The target was a RelE/StbE family addiction module toxin: MAYEIIWQPRATNAAVRFLQEDPQGLAAVYEAVDALGEDPRPRGSFAFGSTDIRRLHVGDYRVLYVIEEAVIRIIVTSLGRVPG

The starting binder was a nanobody, numbered sequentially along its chain: EVQLLESGGGEVQPGGSLRLSCAASGFTLSPNMMSWYRQAPGKQREWVSTIIGKSLALYAESVKGRFTISRDNAKNTLYLQMSSLRAEDTAVYYCAKLPKRSSPVSNEGNFYWGQGTLVTVKP

Backbone model:
Amino acid sequence: MAYEIIWQPRATNAAVRFLQEDPQGLAAVYEAVDALGEDPRPRGSFAFGSTDIRRLHVGDYRVLYVIEEAVIRIIVTSLGRVPG
Amino acid sequence: EVQLLESGGGEVQPGGSLRLSCAASGFTLSPNMMSWYRQAPGKQREWVSTIIGKSLALYAESVKGRFTISRDNAKNTLYLQMSSLRAEDTAVYYCAKLPKRSSPVSNEGNFYWGQGTLVTVKP
Repeated sequence: MAYEIIWQPRATNAAVRFLQEDPQGLAAVYEAVDALGEDPRPRGSFAFGSTDIRRLHVGDYRVLYVIEEAVIRIIVTSLGRVPG
Repeated sequence: EVQLLESGGGEVQPGGSLRLSCAASGFTLSPNMMSWYRQAPGKQREWVSTIIGKSLALYAESVKGRFTISRDNAKNTLYLQMSSLRAEDTAVYYCAKLPKRSSPVSNEGNFYWGQGTLVTVKP
């Protein structure tokens, strides 16, 4: 069963900015995040304090998310972009 | 041929509601980034809302909390539910298909736009 993916306001506010600056990059971020529904801990995802708090790397983007296994849900908590 | 056809515009009193529809043909909505834009008389076209896939909807600050973007994949139709309408929401509203991620940086030639539907909020 695929995990439900919920984006928190901090992450969506960042996505709005990146939509204006780099819409193609945001599309890549979305595809990678959507894939977490089938595979919550893929290659390119790293533990960030615990195995359930993760950072996903998508090009220059970093996605912080939490896996809520008991309710089969992923919470996207923040989205950032790092220098190359 | 990609075609986008907006409908649902009209006149409404302040505080009222309308639902705009955008019927798409020539492509499948679900894998694409879909947006609403609007253009008031004498102003530049401005971004209103974008939906990406099934889980991400984004809004301009001016409409957040009042407008909801959605889509019905079975009908291949994009929606914009507008509530708490204000005079400043008066504009022609356009449905747009944004370019796919897989290629070089897009330009204006890679956007597809509908003909627009007029929303008038009477003062």

All structures and binding outcomes described here were computed predictions, not experimental measurements.

The first variant, S55I in the binder's CDR2, ranked worse than the starting design. S55 had only grazed target W7 and Y30, whereas isoleucine rested against target I5. Binder L58 meanwhile lost its contact with target L19, so the new hydrophobic contact may have come at the expense of an existing one.

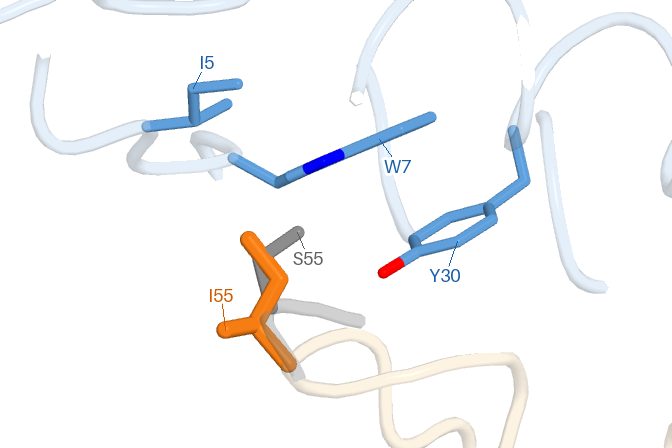
S55I is shown with the old side chain in gray, the new one in orange, and target I5, W7 and Y30 in blue. Here and below, any dashes link polar atoms that lie close in one sampled model; a bond that most other predictions lack is treated as absent in the text.

The combination S55N/L56M/N110D underperformed the starting design in silico. M56 kept leucine's contacts with target W7 and Y30, while N55 and D110 found no lasting partner. Binder L58 separated from target T12 and L19, and binder K64 lost its hydrogen bond to target N13. No single mutation could be blamed.

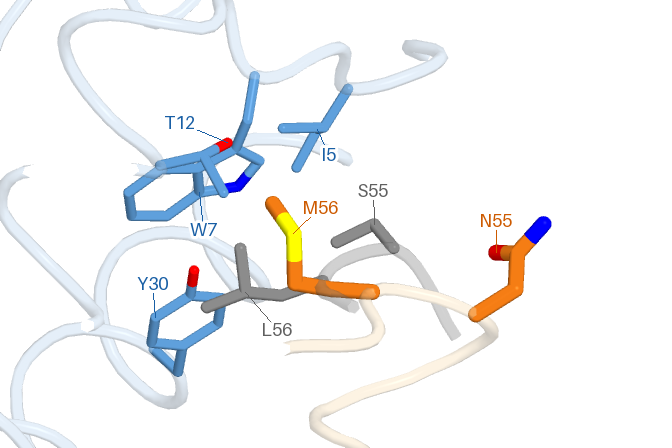
L56M and S55N are shown with target I5, W7, T12 and Y30.

With G53F in CDR2, computed binding went down sharply. G53 had lain in light contact with target Y30, and the variant could not be placed reliably on the target. A phenyl ring may have needed more room than this site offered.

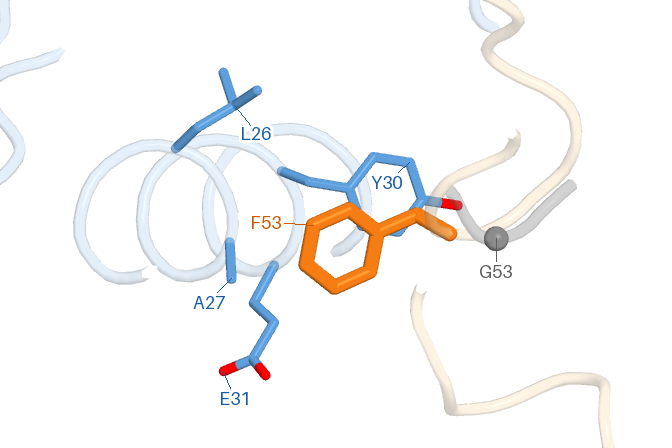
G53F is laid onto the earlier design's pose, beside target L26, A27, Y30 and E31.

G53N also ranked far worse than the starting design, and its position on the target was uncertain. Since a smaller, polar side chain fared like the aromatic one, the loop probably depended on glycine's small size or unusual backbone freedom near target Y30.

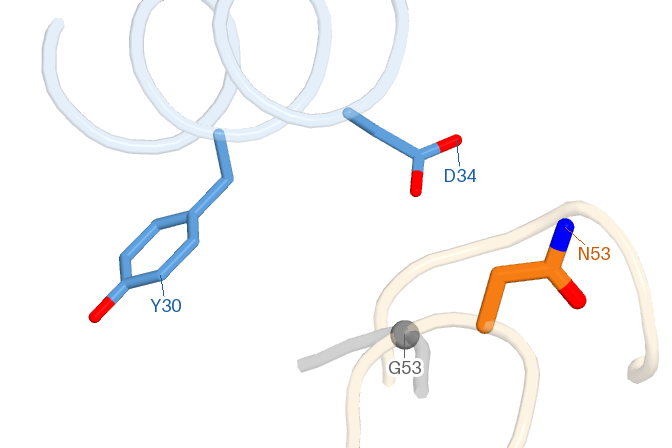
G53N is shown with target Y30 and D34.

T50A/G53A/K100S was predicted to weaken binding greatly. Originally, binder T50 had touched target L19, and the backbone of K100 in CDR3 had hydrogen-bonded to target Q24. The variant gave no dependable structure. Its outcome fitted a need for G53, although the other mutations could have contributed.

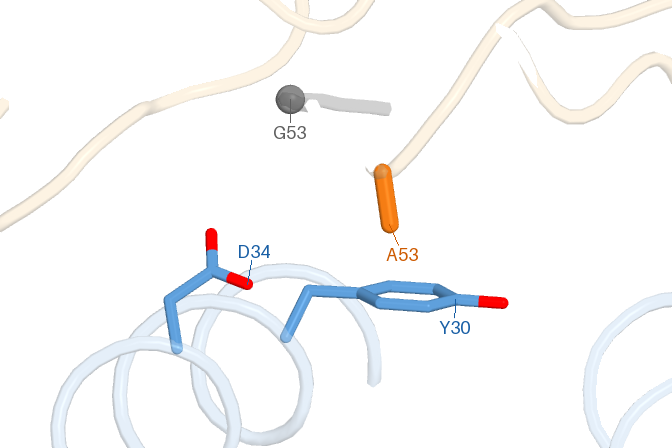
G53A appears beside target Y30 and D34.

L56I, in CDR2, underperformed the starting design by a wide margin in silico. Leucine had nestled against target W7 and Y30, but its isomer yielded no convincing complex. Isoleucine branches closer to the backbone, which suggested that shape mattered here beyond hydrophobicity alone.

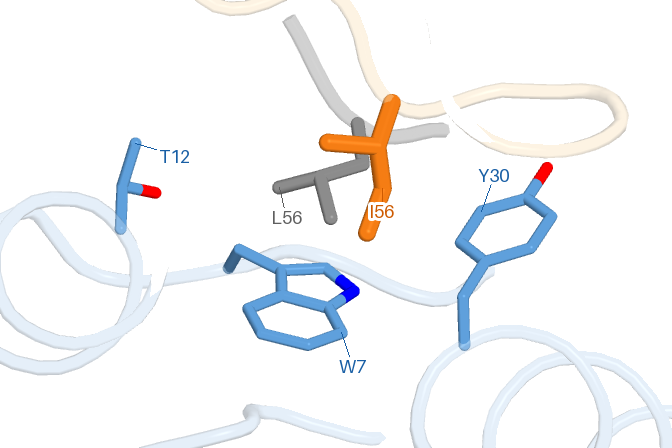
L56I is shown with target W7, T12 and Y30.

The CDR2 mutation L58F was expected to reduce affinity severely. Leucine had fitted against a helical patch formed by target T12, A15, V16 and L19. A larger, rigid ring may have suited that surface poorly, though the modelled complex was too uncertain to confirm this.

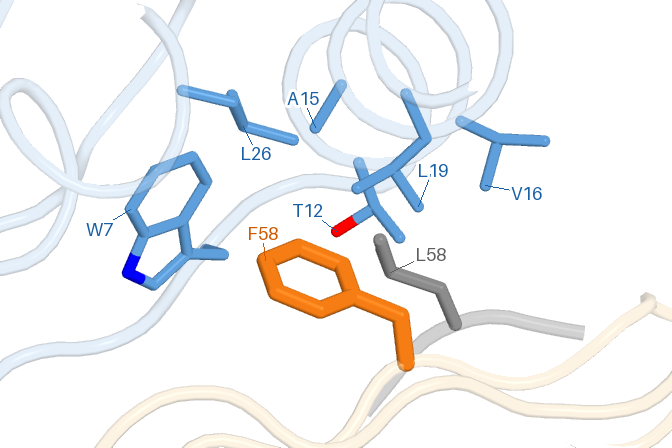
L58F is drawn among target W7, T12, A15, V16, L19 and L26.

L56W ranked worse than the starting design. Tryptophan retained target W7, reached T12 and A15, and hydrogen-bonded to T12, but left Y30. Although binder W47 gained target Q20, binder I52, K54 and L58 lost interactions with target L26, Y30 and A15, respectively. The bulky indole seemed to make its contacts by unsettling its neighbours.

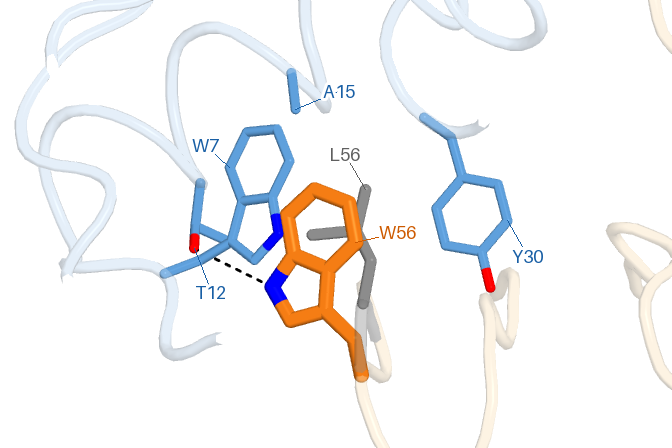
L56W appears with target W7, T12, A15 and Y30.

S106Q, in CDR3, left computed binding essentially unchanged. Neither serine nor glutamine engaged the target consistently, which probably explained the tolerance. The starting design remained the running best.

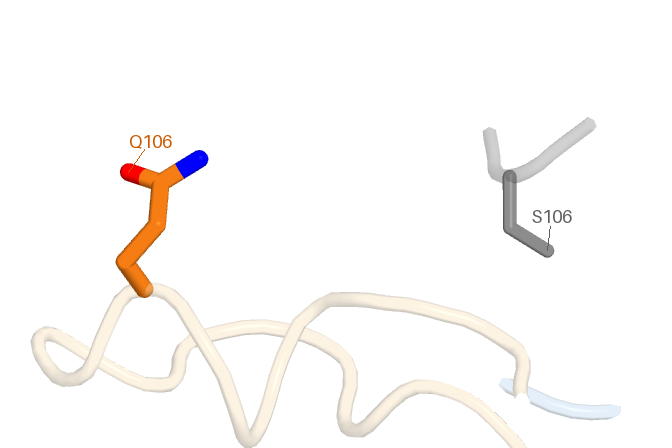
S106Q is shown with the old binder laid onto the new pose and no target residue close enough to draw.

For K54Y/K100Y/R101Y, computed binding went down steeply. In the starting binder, K54 had formed a salt bridge with target D34, K100 had bonded through its backbone to target Q24, and R101 had lain against target Q24 and A28. No trustworthy arrangement emerged for the variant. Lost positive charge or added ring bulk could have been responsible.

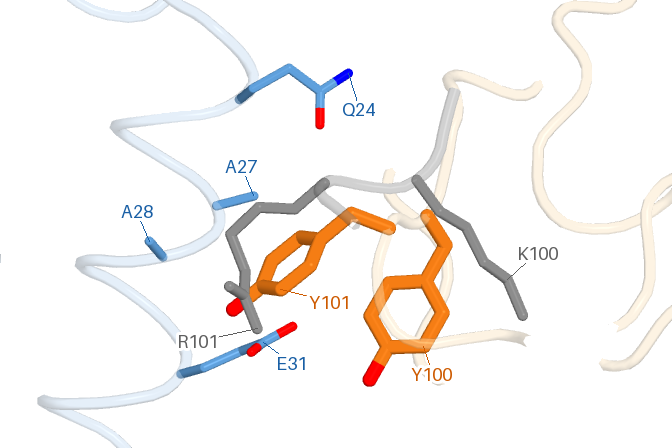
R101Y and K100Y are laid onto the earlier design's pose, near target Q24, A27, A28 and E31.

S55D outperformed the starting design in silico and became the running best. Where serine had merely brushed target W7 and Y30, aspartate formed a hydrogen bond to Y30. A carboxylate is a good acceptor for a tyrosine hydroxyl, and this bond, absent with isoleucine and asparagine, plausibly explained the gain.

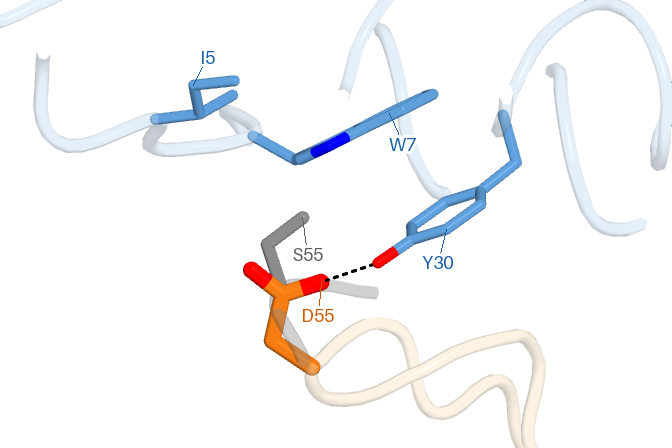
S55D is shown with target I5, W7 and Y30.

Added to S55D, L56F/P99D/P104S was predicted to strengthen binding and was carried forward. F56 kept the contacts with target W7 and Y30. In CDR3, D99 preserved proline's backbone hydrogen bond to target Q24, and position 104 still had no stable partner. Binder L98 gained contacts with target P23 and Q24, and binder K100 formed a salt bridge with target E31. In exchange, binder I52 lost target L26, and binder K54 lost its bonds to target Y30 and D34. This variant alone could not show which mutation helped.

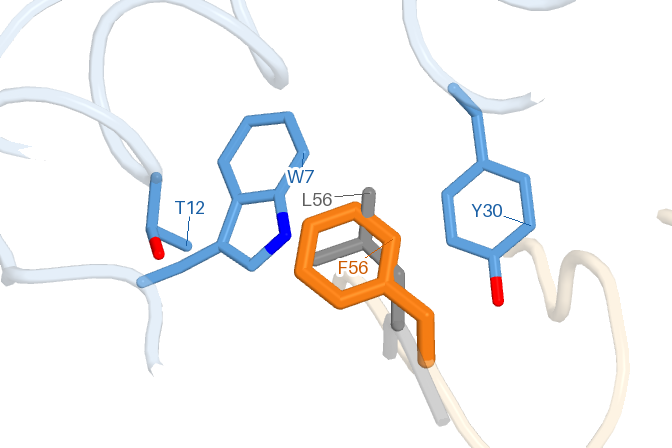
L56F is drawn beside target W7, T12 and Y30.

On that background, N107I in CDR3 was expected to enhance affinity and joined the running best. Asparagine had skimmed target Q20 and P23, whereas isoleucine packed against E21 and P23. Its nonpolar side chain probably suited the proline ring and the aliphatic part of the glutamate. Binder N110 also gained a hydrogen bond to target Q24, while binder M33 lost contact with target P23.

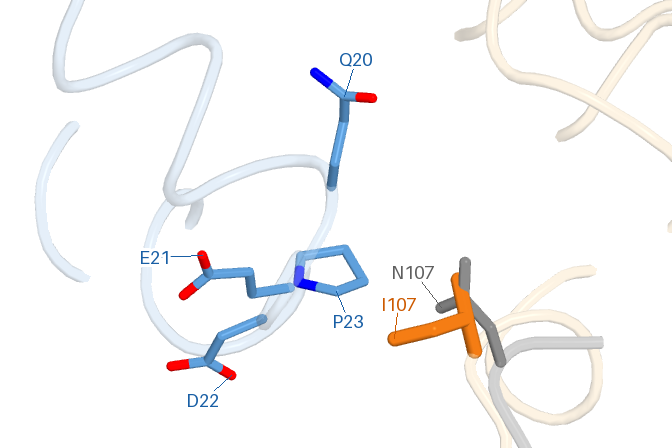
N107I appears with target Q20, E21, D22 and P23.

L29V, in CDR1, ranked about level with the running best and was not kept. Neither side chain made a persistent contact with the target, so shortening it presumably mattered little.

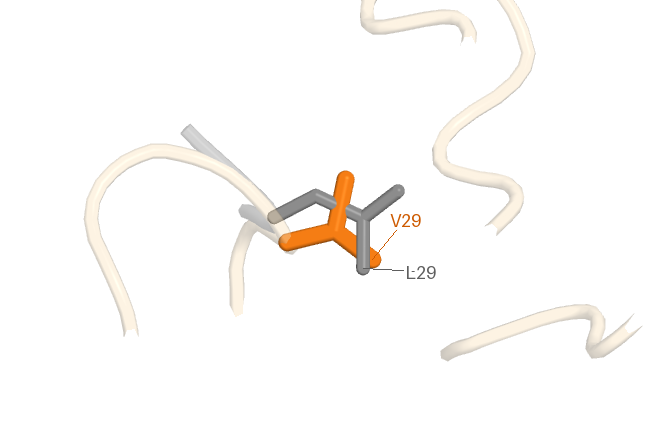
L29V is shown with no target residue near enough to draw.

The reversion F56L made computed binding go down. Both residues touched target W7 and Y30, so their partners alone did not explain the difference. The comparison did isolate a benefit of phenylalanine in this background, perhaps from a closer fit against the aromatic rings, and F56 stayed.

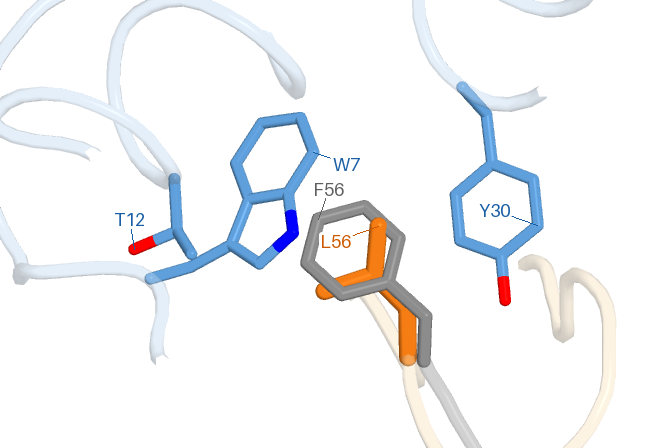
F56L is shown beside target W7, T12 and Y30.

I52T/F56Y/I107W underperformed the running best in silico. The binder sat differently on the target. Its residue 52 exchanged target Y30 for packing and a hydrogen bond with D34. Binder Y56 left target W7 and Y30 for E4, I5 and D34, and hydrogen-bonded to the backbone of Y3. Binder W107 met target Q20 instead of E21 and P23. The new contacts apparently did not repay the loss of the old, but the mutations' effects could not be separated.

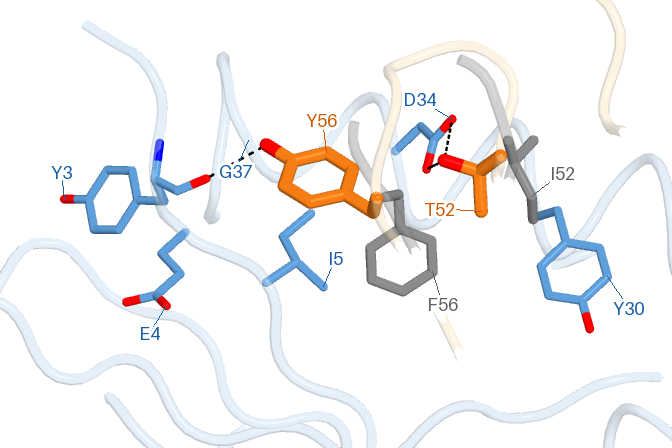
F56Y and I52T are shown with the old binder laid onto the new pose, near target Y3, E4, I5, Y30, D34 and G37.

The best design overall carried S55D/L56F/P99D/P104S/N107I and ranked far better than the start, with a confidently predicted interface: EVQLLESGGGEVQPGGSLRLSCAASGFTLSPNMMSWYRQAPGKQREWVSTIIGKDFALYAESVKGRFTISRDNAKNTLYLQMSSLRAEDTAVYYCAKLDKRSSSVSIEGNFYWGQGTLVTVKP

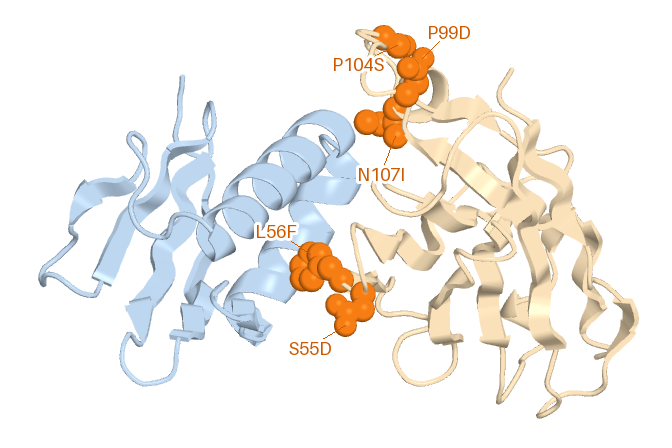
The final complex shows the target in pale blue, the binder in pale orange, and side chains that differ from the start as orange spheres.

Against this largely helical site, the predictions favored closely fitted hydrophobic side chains supported by polar bonds. In CDR2, they preferred phenylalanine at 56 against target W7 and Y30, aspartate at 55 near Y30, glycine at 53, and leucine at 58 against target A15 and V16. Binder I52 also covered target Y30, while binder M33, W47 and T50 gathered around target L19.

In CDR3, the predictions favored isoleucine at 107, which joined binder L98 and F111 around target P23. Binder D99, S102 and N110 hydrogen-bonded to target Q24, with backbone bonds for the first two, and the positive K100 paired with target E31. The mutations tried at binder 29 and 106 made little difference. The predictions argued against replacing G53, placing isoleucine at 55 or 56, enlarging 56 to tryptophan or 58 to phenylalanine, and exchanging K54, K100 and R101 together for tyrosines.